Researcher: The target is a DUF1642 domain-containing protein.

Target sequence: MSEEKLYAVKNDEGKYLDSTSFWNDNAGIAFKSSYIMLEWAEIFDGHVVTLIEEPEKVVLSEKQAKIVEGAHNDKLPACYISSKSDDEELLMKAYVNGYTVAKEKKYGVWVPYINNKMYYKDGRGSDDLDIASADCLNDKNQQFTEAEIEHYGLQDCEKEEVTDDEL

Starting minibinder: NRHFSREEIEEFIDFAAEIADSGEELSPEELEAILDELQEMLDFMFENYDFDKPEDREFGYSRFVAIKKIIKRLRQ

Structure prediction before any mutation:
């Protein structure tokens, strides 16, 4: 049995006809009858599009994502993936259907009772902490994983999630 | 939210179509009331009709088209 298809109406500006008969960037009425949608498209000078459920995208590490990107540039993608990874099924699924990349969450950790200071890993080893200005969270030595927070005993400190711009 | 009989839907569509065809000038308040009623009727049929039933499909589909035409004309 095929899945039930839904239809919507779009215009040439890429907007959808919504339930109140306005063109909307992010919301449109969807209905199972292509006949009704064709009639509405004619009335409002739009066209019918078919809505399908996107395949579920697998989550890859950054290393795995590089392998899939390399495969897209190779004449023999399956051989490329097989030669680079033991996870051929996962990466072939990602190659065909697309993927998202898992990023490990990073945090800046505030030093208690001291204004505008954050903990800093001074690079001599994972056990050494220093204090630095909180001017910029894009310094990797000021960025802590959940595991590092637990390791250093910083669970009770105020923390701030690092944004993609700062990574 | 609101229940509409088939007779109520047919009568109001005929009324609204006649208004749209006449070119009669409406106050903004009158126009909005007509458009709101048409929208409520659409919403009611979408939410309450069983389109696997031929009676509901036959009645509803033609009125979906008619209501949208009237809305388009009234907003011009």
């Amino acid at each position: 049995m095929s899945e039930e298809k839904l239809y919507a109406v779009k215009n040439d500006e890429g907007k959808y006809l919504d339930s109140t008969s306005f063109w909307n960037d992010n919301a449109g009425i969807a209905f199972k009858s292509s006949y009704i949608m064709l009639e509405w498209a004619e009335i409002f000078d739009g066209h019918v599009v078919t809505l399908i459920e996107e395949p579920e995208k697998v989550v890859l590490s950054e290393k795995q994502a590089k392998i899939v990107e390399g495969a897209h540039n190779d004449k023999l993608p399956a051989c490329y993936i097989s030669s680079k990874s033991d996870d051929e099924e996962l990466l072939m699924k990602a190659y065909v259907n697309g993927y998202t990349v898992a990023k490990e969450k990073k945090y800046g950790v505030w030093v208690p009772y001291i204004n505008n200071k954050m903990y800093y890993k001074d690079g001599r080893g994972s056990d050494d902490l220093d204090i630095a200005s909180a001017d910029c969270l894009n310094d990797k030595n000021q960025q802590f994983t959940e595991a590092e927070i637990e390791h250093y005993g910083l669970q009770d400190c105020e923390k701030e999630e690092v944004t993609d711009d700062e990574l | 939210n609101r229940h509409f009989s088939r007779e109520e839907i047919e009568e109001f569509i005929d009324f609204a179509a006649e208004i749209a065809d006449s070119g009669e000038e409406l106050s903004p308040e009158e126009l909005e009331a007509i458009l709101d009623e048409l929208q409520e009727m659409l919403d009611f049929m979408f939410e309450n009709y069983d389109f696997d039933k031929p009676e509901d499909r036959e009645f509803g589909y033609s009125r979906f088209v008619a209501i949208k035409k009237i809305i388009k004309r009234l907003r011009q």

All structures and binding outcomes here are computational predictions, not measurements.

What does Val65Met do in the binder's third helix?

Modeller: The modelled interface deteriorates. Valine rests against target Glu39, whereas the methionine mutant has no reliable placement on the target. A longer, more flexible side chain may fit this spot poorly, and Val65 stays.

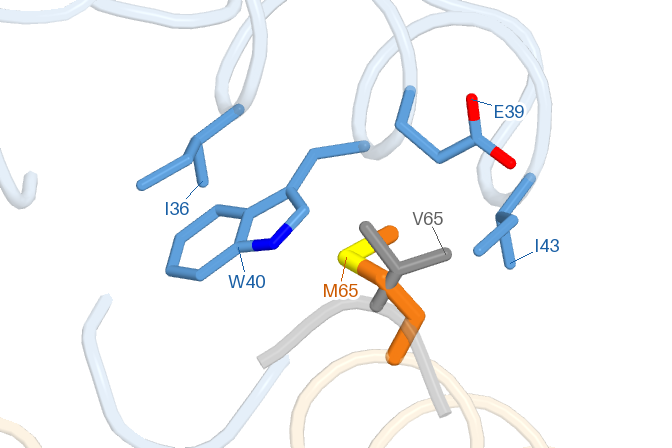
Val65Met near target Ile36, Glu39, Trp40 and Ile43, with the old side chain gray, the new one orange and target residues blue. These views use one predicted model apiece and draw its polar contacts as dashes; the text goes by what most predictions agree on, which may be fewer bonds.

Researcher: And Lys68Ile, one turn along that helix?

Modeller: It is a poorer predicted binder, so the baseline stands. Lysine hydrogen-bonds to target Ser21 and lies against Trp40 and Phe44. Isoleucine cannot make that bond, and its branch next to the backbone may sit awkwardly by the rings, though its pose is too uncertain to tell.

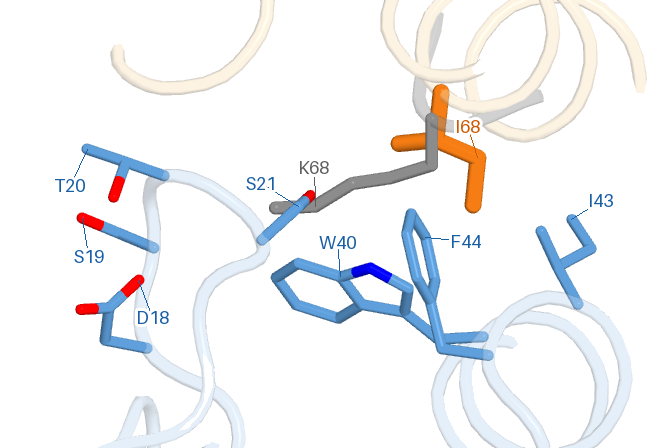
Lys68Ile with target residues including Ser21, Trp40 and Phe44.

Researcher: How does Phe46Asp fare in the second helix?

Modeller: It brings a large predicted loss and is dropped. Phenylalanine nestles against target Ile29, Phe31 and Trp40. The mutant has no dependable pose, but putting a short, charged side chain on this hydrophobic patch probably sacrifices packing and strips water from the charge.

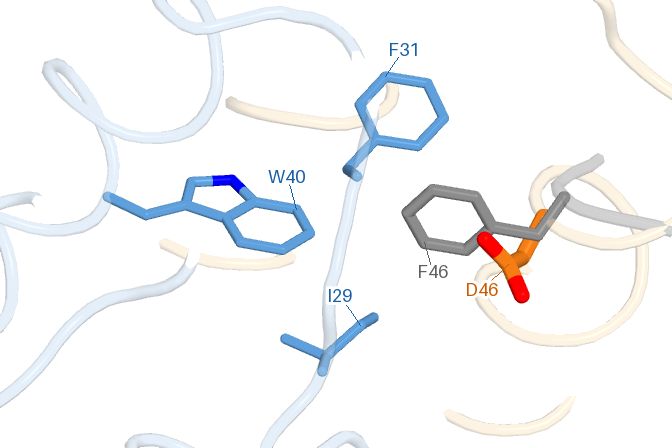
Phe46Asp laid onto the baseline's pose, beside target Ile29, Phe31 and Trp40.

Researcher: What about Arg75Gln, at the end of the third helix?

Modeller: That is expected to reduce affinity, so arginine remains. It hydrogen-bonds to the target backbone at Thr20 and Ser21 and leans on Phe22. Glutamine's contacts are unresolved; it can donate hydrogen bonds too, but may lack the reach.

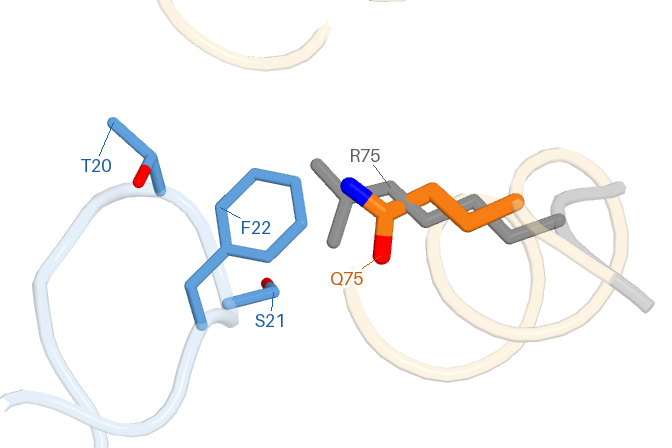
Arg75Gln beside target Thr20, Ser21 and Phe22.

Researcher: What happens with Gln39Arg in the second helix?

Modeller: There is a predicted loss, and glutamine is kept. It hydrogen-bonds to the backbone of target Ser19 and touches Thr20. The mutant cannot be placed with confidence, but arginine's extra length and charge may be a poor match for this polar loop.

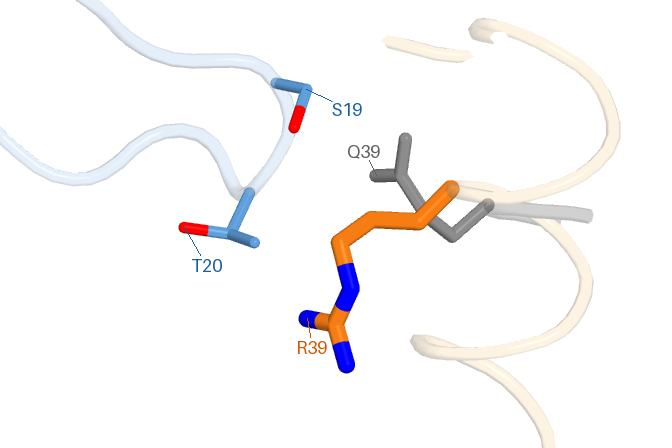
Gln39Arg beside target Ser19 and Thr20.

Researcher: And Ile9Leu in the first helix?

Modeller: The modelled interface deteriorates, so isoleucine stays. Binder Ile9 has no consistent contact with the target, and the mutant's pose is uncertain, so contacts do not explain this result.

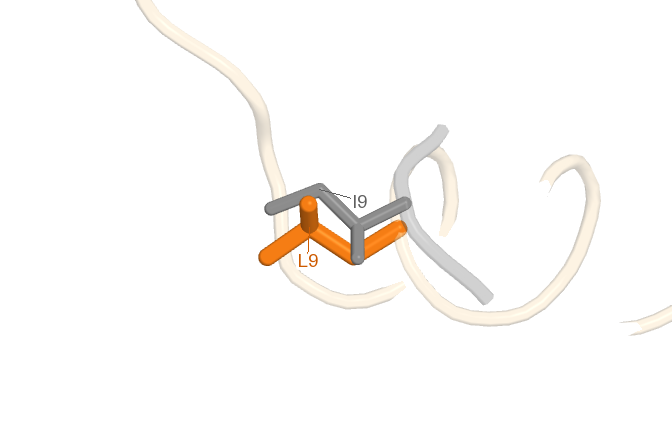
Ile9Leu, with no target residue close enough to draw.

Researcher: What does Phe59Leu do in the third helix?

Modeller: It gives a poorer predicted binder and is set aside. Binder Phe59 makes no lasting target contact, and the mutant lacks a reliable pose. The ring might support the binder's own fold, but the interface offers no explanation.

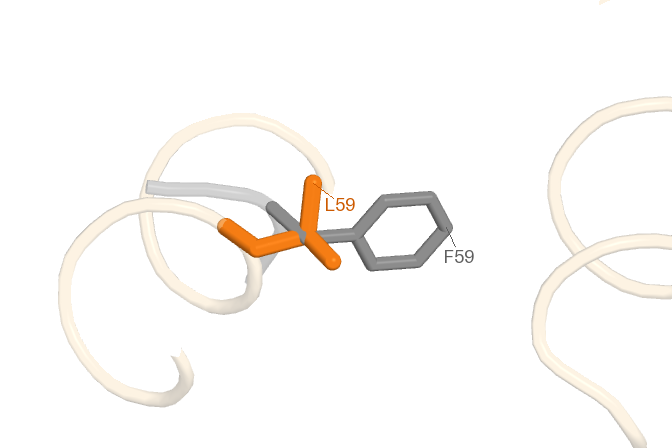
Phe59Leu, with no target residue within drawing distance.

Researcher: How about Lys68Leu in the same helix?

Modeller: The modelled interface improves greatly, and this mutant becomes the baseline. Leucine gives up the hydrogen bond to target Ser21, keeps Trp40 and Phe44, and adds Ile43. Since isoleucine is also hydrophobic yet brings a predicted loss, shape probably matters: leucine branches farther from the backbone and suits helices better.

Other contacts shift too. Binder Phe51 reaches target Ile36, while binder Tyr61 leaves target Phe31 and Ser33 to touch and hydrogen-bond with Glu39. Binder Phe64 loses its backbone hydrogen bond to target Trp40.

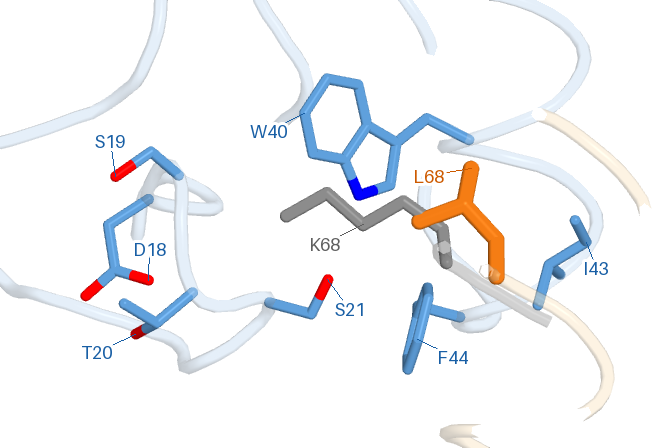
Lys68Leu with target residues including Ser21, Trp40, Ile43 and Phe44.

Researcher: With Leu68 in place, what does Lys72Ile do, a turn farther on?

Modeller: It is expected to reduce affinity sharply, so lysine stays. Lysine lies along target Ile43 and Phe44, hydrogen-bonds to the Ile43 backbone and forms a salt bridge with Asp45. The mutant's placement is unclear, but isoleucine's side chain can supply neither polar interaction.

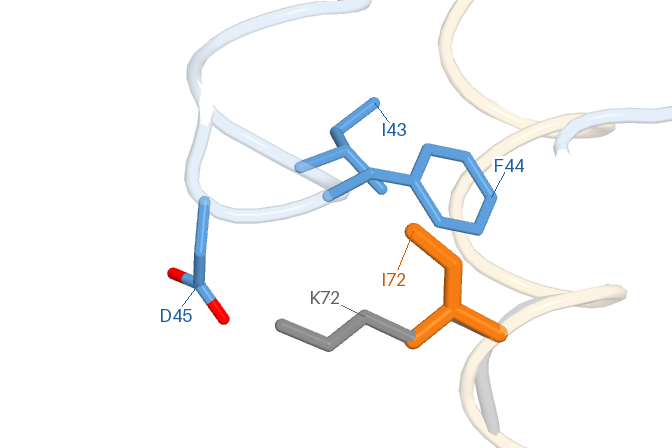
Lys72Ile laid onto the baseline's pose, beside target Ile43, Phe44 and Asp45.

Researcher: And Phe46Met in the second helix?

Modeller: That is a predicted gain, and Met46 joins Leu68 in the baseline. Methionine touches target Ile29, Phe31 and Trp40, just as phenylalanine does, so the contacts alone do not explain it. Its flexible chain may settle more comfortably while keeping the hydrophobic character that aspartate lacks.

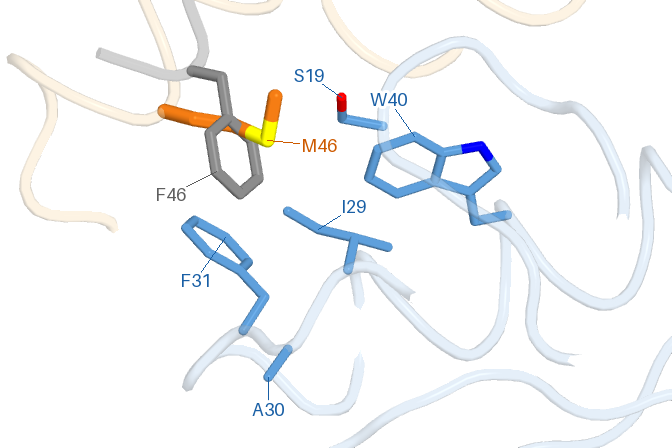
Phe46Met with target residues including Ile29, Phe31 and Trp40.

Researcher: How does Lys72Ile fare on this baseline?

Modeller: Again the predicted loss is large, and the mutation is rejected. Here lysine shows no salt bridge to target Asp45, but still meets Ile43 and Phe44 and bonds to the Ile43 backbone. Isoleucine again yields no trustworthy pose. This suggests that lysine's reach and hydrogen bond matter even without the salt bridge.

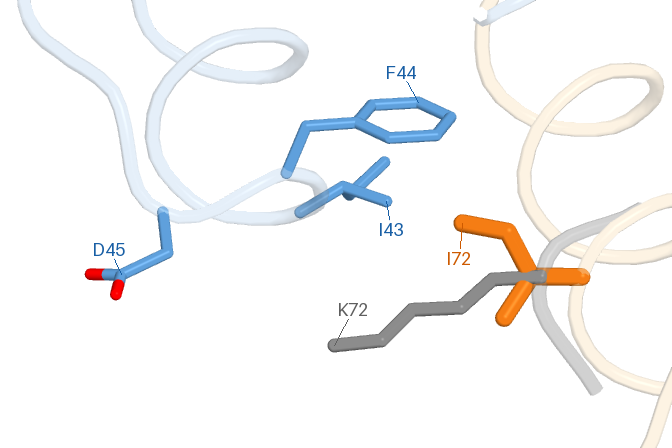
Lys72Ile beside target Ile43, Phe44 and Asp45.

Researcher: What about Phe12Tyr in the first helix?

Modeller: Predicted binding is about the same, and phenylalanine is retained. Neither ring steadily engages the target, so the added hydroxyl has no evident partner there.

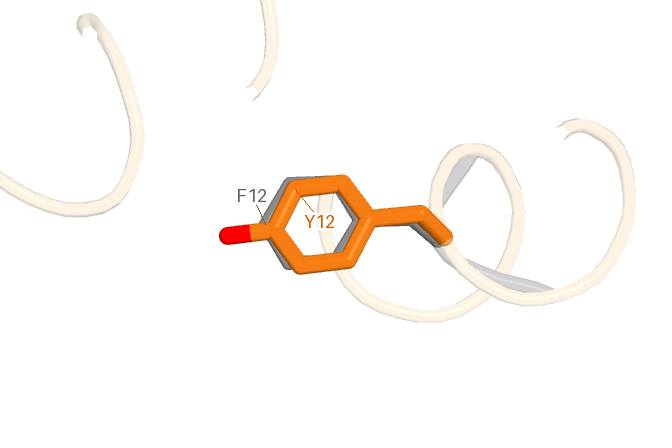
Phe12Tyr, with no target residue near enough to show.

Researcher: And Glu29Gly in the second helix?

Modeller: The modelled interface is essentially unchanged, so the baseline keeps glutamate. Neither residue holds a contact with the target. Glycine often destabilizes helices, but no clear cost appears in this prediction.

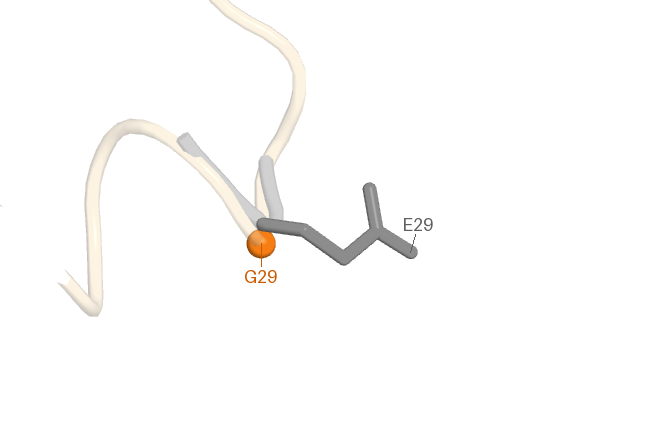
Glu29Gly, with no target residue close enough to appear.

Researcher: What does Tyr61Arg do in the third helix?

Modeller: It is expected to enhance affinity, and Arg61 enters the baseline. Tyrosine at this stage touches target Tyr35 and Ile36 and hydrogen-bonds to Glu39; arginine keeps only Tyr35. Its flat, positively charged end may pair well with that aromatic ring, though the contacts do not establish why it does better.

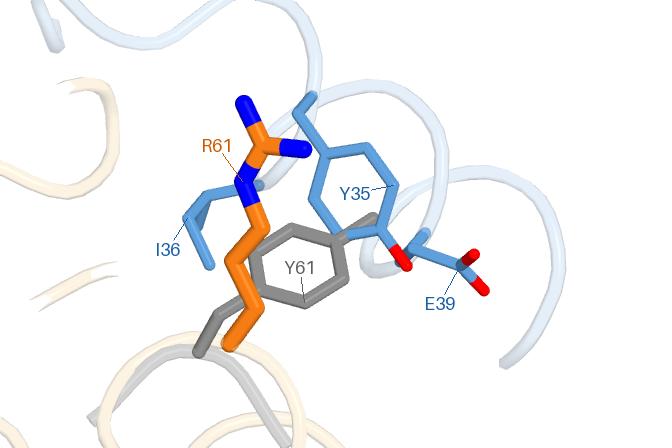
Tyr61Arg beside target Tyr35, Ile36 and Glu39.

Researcher: How does Arg61Lys compare?

Modeller: It is a poorer predicted binder, so arginine stays. Lysine trades target Tyr35 for Ile36 and Glu39, forming a salt bridge with the latter, while binder Arg57 picks up target Tyr35. Positive charge alone seems insufficient at position 61, and a new salt bridge need not help, since charged groups must shed water to pair.

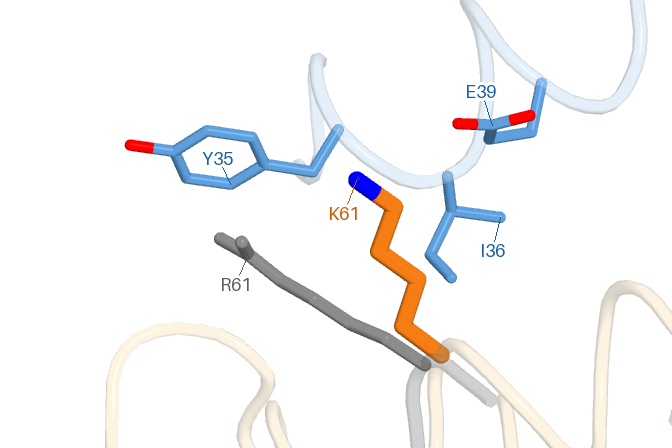
Arg61Lys beside target Tyr35, Ile36 and Glu39.

Researcher: And Arg61Met?

Modeller: The modelled interface deteriorates, leaving the baseline as it is. Methionine keeps target Tyr35 and adds Ile36 and Glu39, so touching more of the target is not enough. Taken with tyrosine and lysine, this suggests that arginine's combination of charge and flat shape is what suits the site.

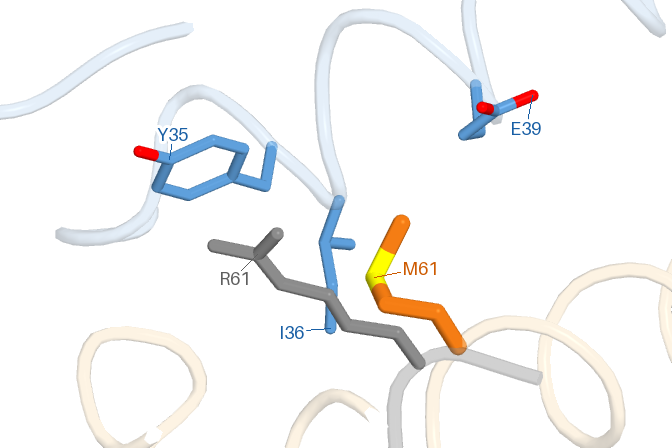
Arg61Met beside target Tyr35, Ile36 and Glu39.

Researcher: Which design comes out best overall?

Modeller: The one carrying Phe46Met, Tyr61Arg and Lys68Leu. It is a far better predicted binder than the starting design, and its interface is modelled with confidence.

Final sequence: NRHFSREEIEEFIDFAAEIADSGEELSPEELEAILDELQEMLDFMMENYDFDKPEDREFGRSRFVAILKIIKRLRQ

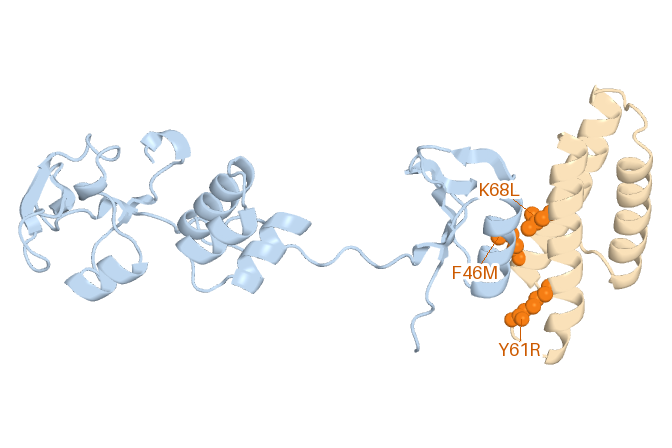
The final complex, with the target pale blue, the binder pale orange and the side chains from Phe46Met, Tyr61Arg and Lys68Leu as orange spheres.

Researcher: What does this target want from a binder?

Modeller: The predictions favor well-fitted hydrophobic side chains around target Trp40. Binder Met46 covers it along with target Ile29 and Phe31, and binder Leu68 meets it along with target Ile43 and Phe44. Compact Val65 on the binder sits against target Glu39. Binder Phe51, Phe64 and Lys69 add further packing, though no mutant tests them.

Around that patch, they favor polar side chains with suitable reach: binder Gln39, Lys72 and Arg75 to hydrogen-bond with the target backbone, and binder Arg61 to lie against target Tyr35.

They disfavor aspartate at binder position 46, isoleucine at 68 or 72, methionine at 65, arginine at 39, glutamine at 75, and lysine or methionine in place of Arg61. They also favor keeping binder Ile9 and Phe59 over leucine, even though neither steadily touches the target.